User: The target is a bacterial inositol monophosphatase family protein.

Target sequence: MDIQKIINLVTYTQEFIKNREMAAHVKEKGLADYVTQVDIAVQNFLKKELFALAPDIQFLGEETGLQEMKAESFWILDPVNGTTNLMHDYQHSVVSLALCRQGEIVMGIVYDPFHEEVCLL

Starting minibinder: SEDERLANLFRKFRDTARDVIFTMSPRPAEIAVESHLKMFRTIIRILFPELSEEEREEIIEELEEAIEEMREERERLQ

Predicted starting complex, target first:
Amino acid sequence: MDIQKIINLVTYTQEFIKNREMAAHVKEKGLADYVTQVDIAVQNFLKKELFALAPDIQFLGEETGLQEMKAESFWILDPVNGTTNLMHDYQHSVVSLALCRQGEIVMGIVYDPFHEEVCLL
Amino acid sequence: SEDERLANLFRKFRDTARDVIFTMSPRPAEIAVESHLKMFRTIIRILFPELSEEEREEIIEELEEAIEEMREERERLQ
């Protein structure tokens, strides 16, 4: 698994998170709706692209139960911390992604799109 | 070996939390730490299902305490 490819996919999510239409969307439908749509977009993008790279690796919490995750490989994604404190904290949002393989965490990325900072597990 | 796996998982999350706290801007770091703890809680439940809820909470509290010590250390360096 090429970590640089994963970093590139995660950092691409800034295209959804830092959308130029944010002010208009927030004015029309509110910040909570915007964050929800961003979370959906980030999740769908990463699920699609990571499936293309590694089709044998599932995402946790999609239609899959926890028992199917025990001995397999899976991704865990927290796309945006959108439900905790949305009003003045959106510009501090992060994306967190981790990969478990055979019962161990082998990769993790914490990404801050607004300061363009990445921390790795 | 089960104890070694748990210790390794804890260490990875603790070390990553340290990197977050000392390298990221303060507000995104706070949000990232909360996400990090949520992710740790989920992963420990999946990978160590034999742990009781009490045992899991003790381990999570240990990570939370380490994070608080890191925050205090960061404030002292300012």

Every structure and binding effect discussed here is computed, not measured.

What does D19V do? The binder's Asp19, in helix 1, only grazes the target's Cys119 and Leu120.

Expert: It is predicted to be beneficial, so this mutant becomes the reference for later changes. Val19 rests against target Leu121, a nonpolar neighbour that probably suits valine better than a carboxylate.

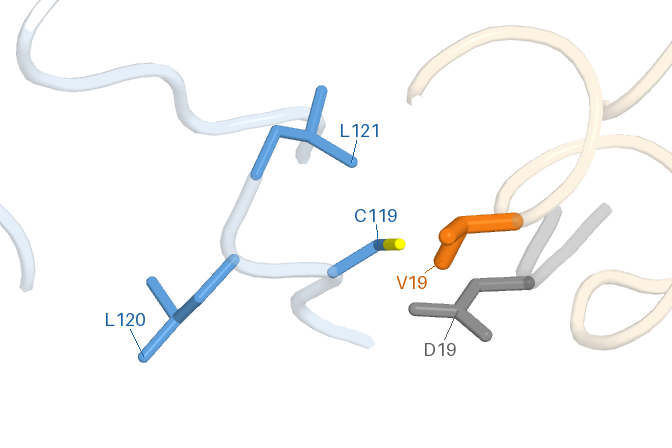
D19V beside target Cys119, Leu120 and Leu121, with the old side chain gray, the new one orange and target residues blue. Here and below, any dashes link polar atoms that lie close in one sampled model; a bond that most other predictions lack is treated as absent in the text.

User: And M39R? Binder Met39, in helix 2, lies against target Ile76, Leu77, Asp78 and Ser96.

Expert: By the model, this mutant is far less likely to bind. No reliable placement emerges, perhaps because a long, charged side chain fits poorly against these strands, even with an aspartate nearby.

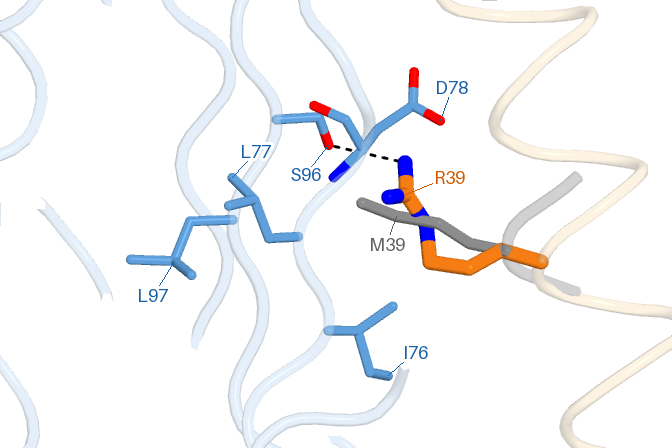
M39R with target Ile76, Leu77, Asp78 and Ser96.

User: What about A32F? Ala32, on the same binder helix, lightly brushes target Val94 and Val110.

Expert: It is predicted to be strongly deleterious. The model cannot settle on a bound arrangement, which suggests that the gap above alanine is too small for a ring.

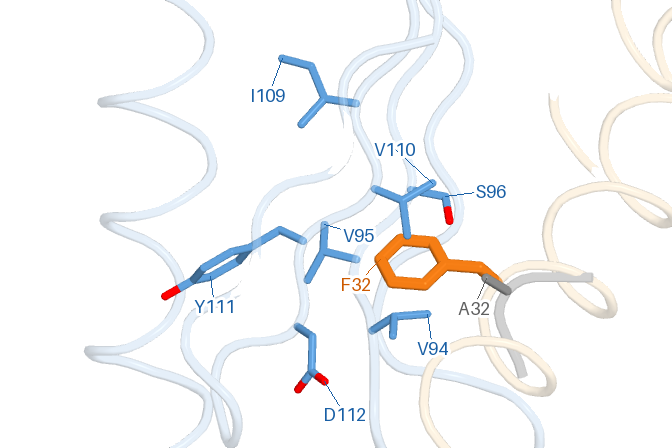
A32F laid onto the reference pose, near target Val94 and Val110.

User: Binder Lys38, in helix 2, forms a salt bridge with target Asp78. How does K38G fare?

Expert: It is expected to reduce affinity sharply. Gly38 makes no lasting contact, and binder Thr42 leaves target Ile76. Losing the charge pair probably matters, and glycine may also loosen the helix.

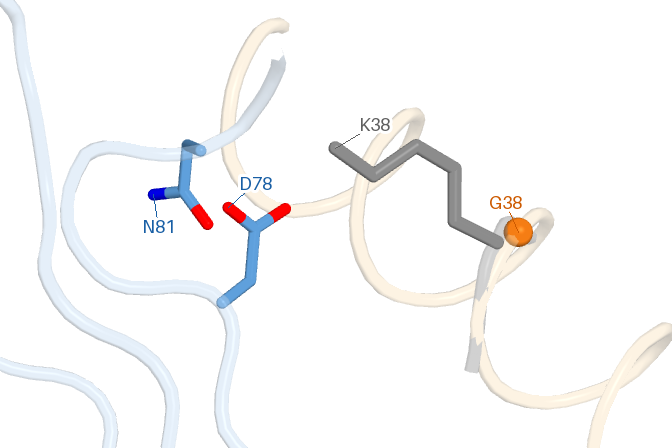
K38G with target Asp78 and Asn81.

User: What of I46R+L47F, further along helix 2? Binder Ile46 meets target Leu60, Leu66 and Phe74, while binder Leu47 meets target Gly103.

Expert: This is a poorer predicted binder. Phe47 reaches target Phe74, but Arg46 only skims target Leu60, Leu66 and Met69. A charge may be unwelcome on this hydrophobic patch, though either change could be responsible.

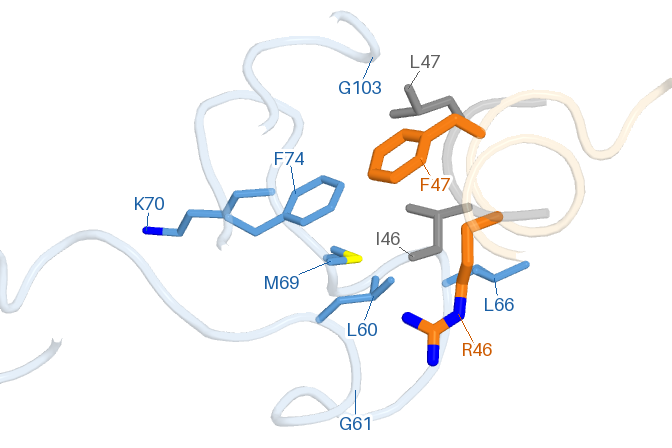
I46R+L47F with target Leu60, Leu66, Met69, Phe74 and Gly103.

User: Binder Val19 rests against target Leu121. What happens with V19Y?

Expert: The change is predicted to be damaging, so valine stays. Tyr19 contacts target Cys119 instead; its ring may be too large to sit where valine does.

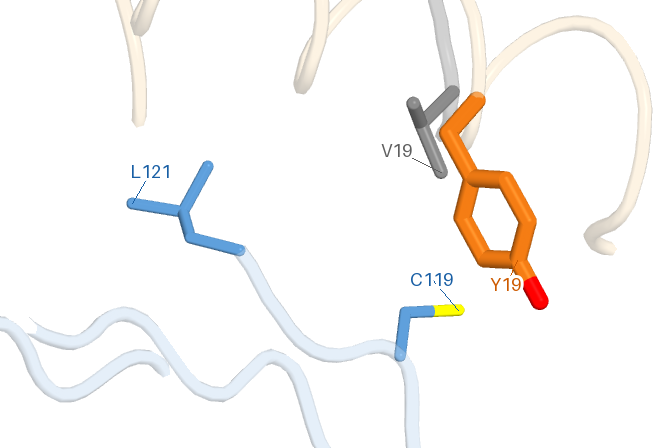
V19Y with target Cys119 and Leu121.

User: And F13N? Phe13, in the binder's first helix, has only a glancing contact with target Ile105.

Expert: The model makes this mutant less likely to bind. Asn13 is just as marginal against that isoleucine, so its contacts explain little. Phenylalanine may support the binder's own fold better.

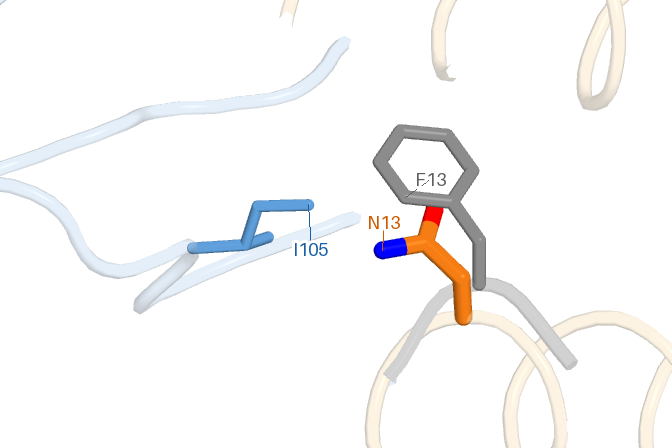
F13N beside target Ile105.

User: Binder Pro28, near the start of helix 2, nestles against target His92, Asp112 and His115. What does P28V do?

Expert: It is expected to reduce affinity. Val28 only grazes target Asp112, and binder Arg27 loses its salt bridge to target Asp89. A branched, nonpolar side chain may fit this polar corner less neatly than proline's compact ring.

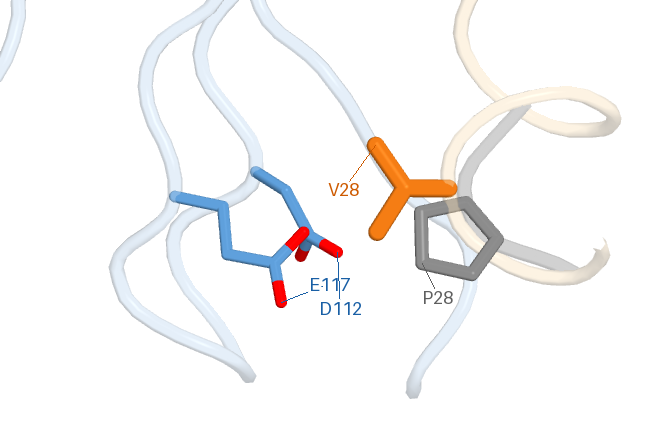
P28V near target Asp112 and Glu117, with the earlier binder laid onto the new pose.

User: How about T23E? Binder Thr23, at the end of helix 1, just reaches target Cys119.

Expert: It is predicted to be neutral, and the reference keeps threonine. Glu23 merely brushes target Glu117, so the position seems too peripheral for the added charge to matter much.

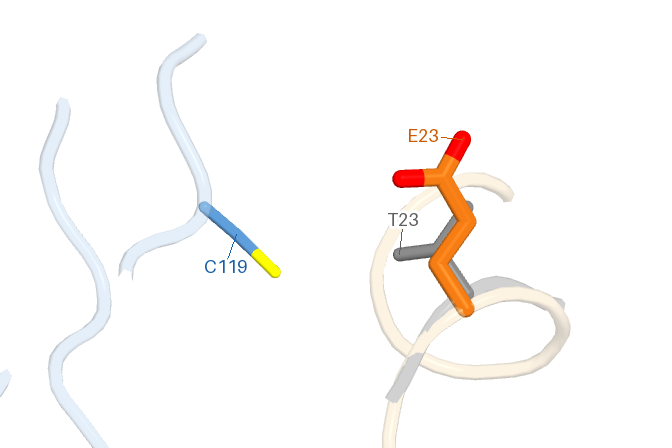
T23E beside target Cys119.

User: What about V20M+H36L? Binder Val20 in helix 1 and His36 in helix 2 both skim target Val110 and Leu121, and the valine also skims target Cys119.

Expert: Together they are predicted to be deleterious. Met20 engages target Val110 and Cys119, and Leu36 engages target Leu121, but binder Met24 and Val19 lose those same partners. The new side chains appear to displace existing contacts instead of adding to them.

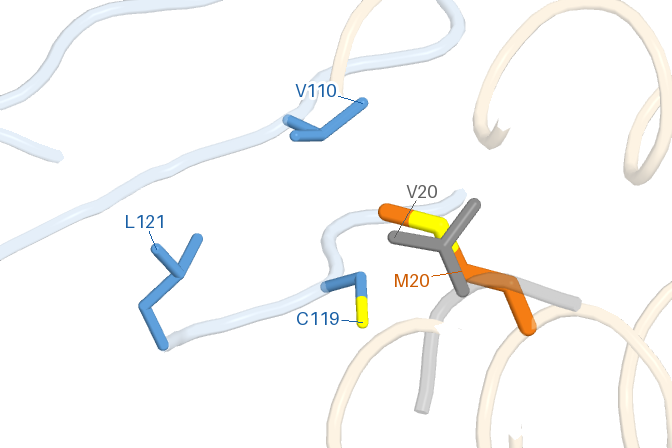
V20M with target Val110, Cys119 and Leu121.

User: Binder Pro28 still sits against target His92, Asp112 and His115. What does P28K give?

Expert: It gives a much poorer predicted binder. Lys28 touches target His115 and forms a salt bridge with target Glu117, yet the binder shifts, and its Val19 and Met24 lose target Leu121 and Val110, respectively. Making room for lysine probably costs more than the charge pair returns.

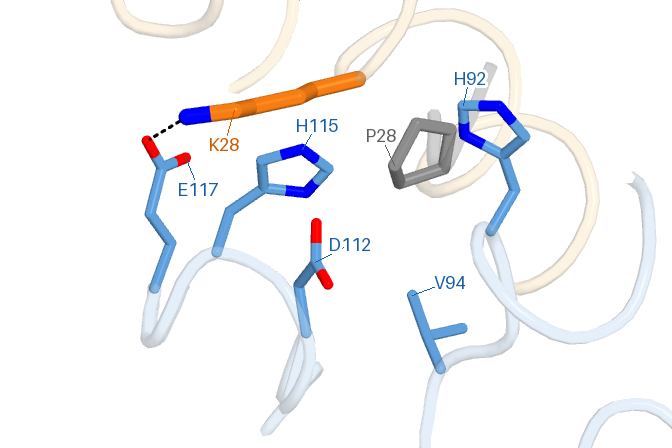
P28K with target His92, Asp112, His115 and Glu117.

User: And P28S+I43A? It replaces that proline along with binder Ile43, which leans from helix 2 onto target Phe74, Ile76 and Ile105.

Expert: The pair is predicted to be advantageous, and both changes join D19V in the reference. Ser28 hydrogen-bonds to target Asp112 and Glu117, and binder Ser25 also bonds to that glutamate, while Ala43 scarcely reaches target Ile76. A small hydroxyl side chain plausibly suits the two carboxylates, but neither change is seen alone, so neither can take the credit.

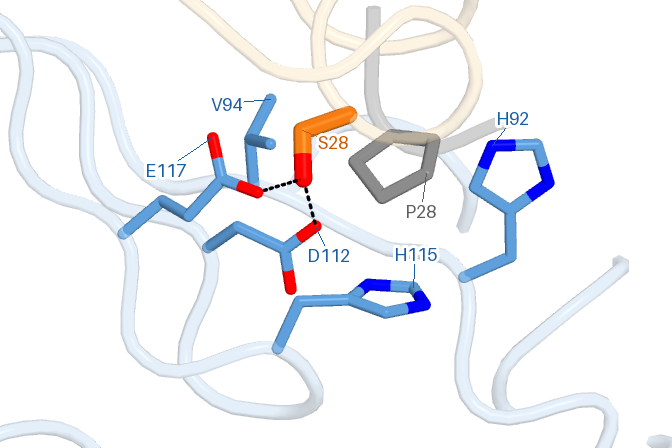
P28S with target His92, Asp112, His115 and Glu117.

User: Binder Arg27, early in helix 2, lies along target His92 and His115, with hydrogen bonds to both and to the backbone of target Tyr90. How does R27T compare?

Expert: Affinity is expected to fall steeply. Thr27 still touches both histidines but makes none of those hydrogen bonds. Threonine probably lacks the reach and the multiple donors needed to span this loop surface.

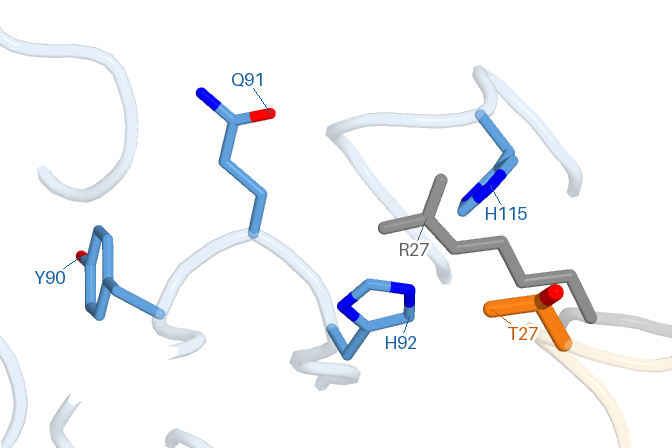
R27T with target Tyr90, His92 and His115.

User: What happens with S35Q+A43L? In binder helix 2, Ser35 hydrogen-bonds to target Asp78 and Ser96 and touches target Asn81, while the alanine grazes target Ile76.

Expert: This mutant is far less likely to bind, by the model. Gln35 bonds to target Ser96 and the backbone of target Val94, and Leu43 covers target Phe74, Ile76 and Ile105. However, the binder moves, and its Val20, Arg27 and Ser28 each lose a contact. Glutamine may wedge the helix out of position, although leucine could contribute too.

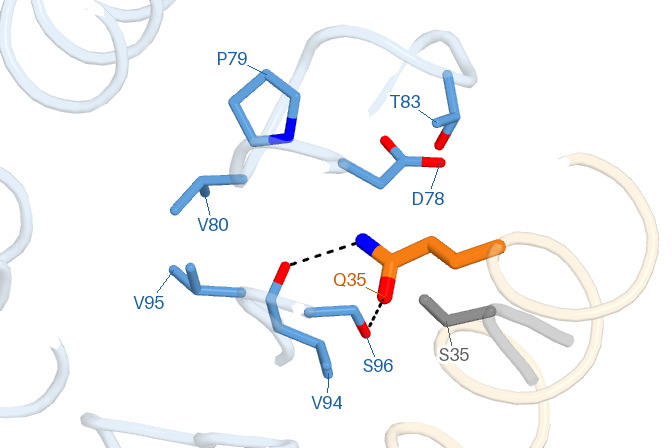
S35Q with target Asp78, Val94 and Ser96.

User: What about R27N+S28R? Binder Arg27 engages target Tyr90, His92 and His115, and binder Ser28 bonds to target Asp112 and Glu117.

Expert: The combination is predicted to be severely damaging, with no dependable complex to inspect. Shortening one side chain may break its hydrogen bonds while lengthening the other crowds the site, but the effects cannot be separated.

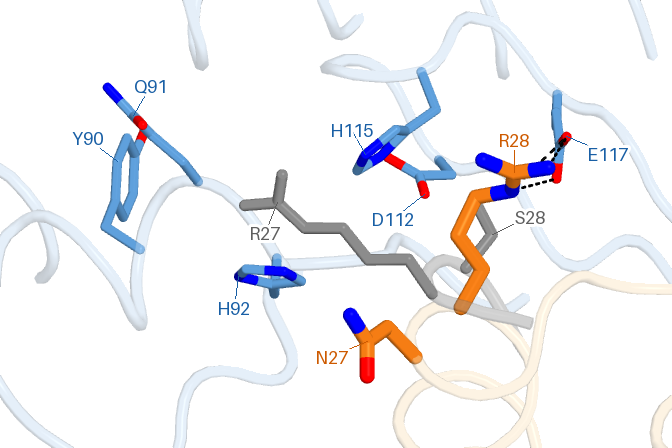
R27N+S28R with target Tyr90, His92, Asp112, His115 and Glu117.

User: Binder Ser35 bridges target Asp78 and Ser96. What does S35I do?

Expert: It yields a far poorer predicted binder, whose position on the target is uncertain. Isoleucine adds bulk and removes the hydroxyl, so this site probably prefers something small and polar, consistent with the glutamine mutant.

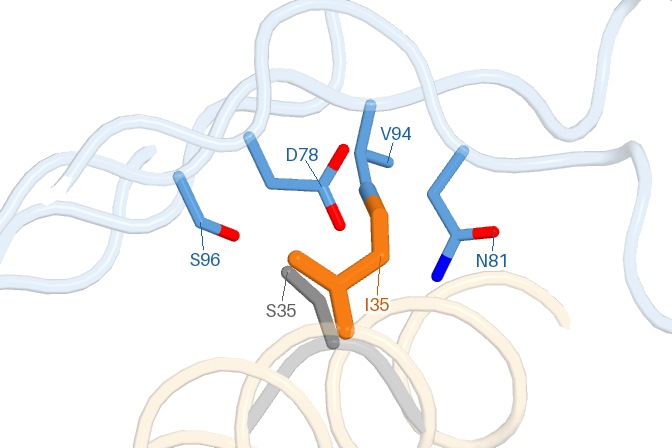
S35I with target Asp78, Asn81, Val94 and Ser96.

User: And N8K? Binder Asn8, in helix 1, has no persistent contact with the target.

Expert: This change is expected to enhance affinity and enters the reference. Lys8 lies against target Glu104 and forms a salt bridge with it. Its length and positive charge likely recruit a partner beyond asparagine's reach.

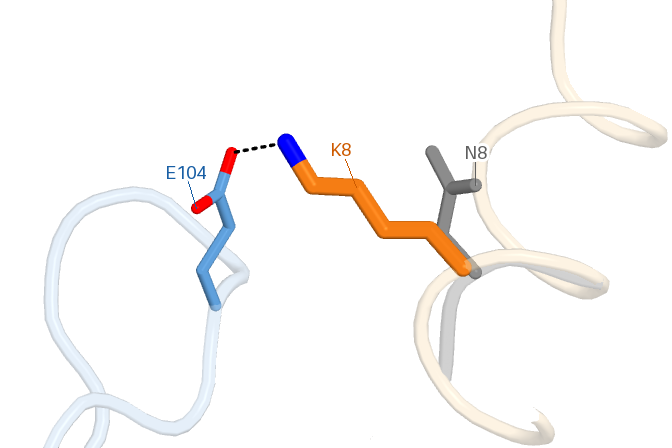
N8K beside target Glu104.

User: How does M39L+L47A fare? Binder Met39 now spans target Ile76 to Asp78 and Ser96 to Ala98, and binder Leu47 touches target Phe74, Cys100 and Gly103.

Expert: It is predicted to be highly deleterious, so the reference stands. Leu39 keeps much of methionine's footprint but misses target Leu97 and Ala98, and Ala47 has no stable partner. Reduced hydrophobic coverage at either or both positions is the likely cause.

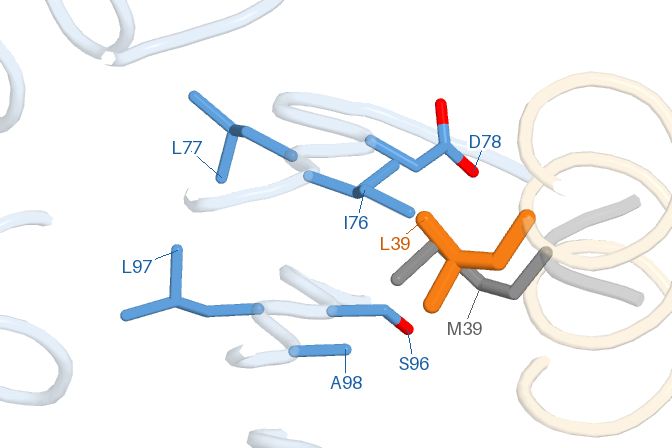
M39L with target Ile76, Asp78, Ser96, Leu97 and Ala98.

User: Which design comes out best overall?

Expert: The mutant carrying N8K+D19V+P28S+I43A, a far better predicted binder than the starting design.

Its sequence: SEDERLAKLFRKFRDTARVVIFTMSPRSAEIAVESHLKMFRTAIRILFPELSEEEREEIIEELEEAIEEMREERERLQ

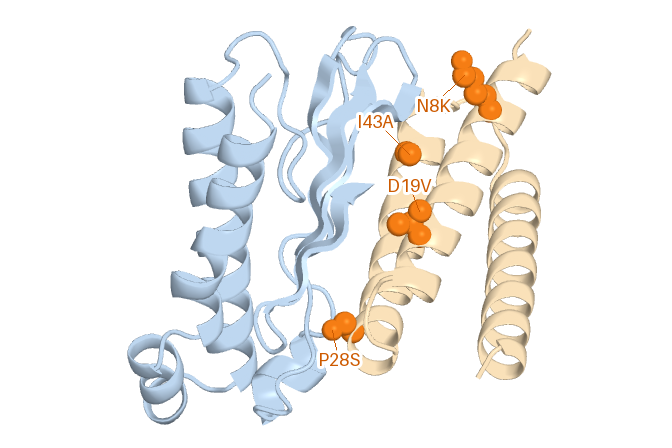
The whole final complex, with the target pale blue, the binder pale orange and side chains that differ from the start as orange spheres.

User: What does this target want from a binder?

Expert: The predictions favor closely fitted polar contacts along binder helix 2. That means a long Arg27 for target Tyr90, His92 and His115, a small Ser35 for target Asp78 and Ser96, and a positive Lys38 for target Asp78. Binder position 28 appears to need a compact residue, with serine, seen only alongside Ala43, bonding to target Asp112 and Glu117.

Further along, they favor hydrophobic coverage: flexible Met39 across the target's strands, and Ile46 and Leu47 around target Phe74, though the evidence for those two comes from paired changes. On binder helix 1, they favor Lys8 opposite target Glu104, a modest nonpolar Val19 against target Leu121, and keeping Phe13.

They argue against bulk at binder positions 28, 32 and 35, arginine at 39 and possibly 46, and shortening Arg27 or Lys38. A new contact is a poor trade when it shifts the binder or displaces contacts already in place.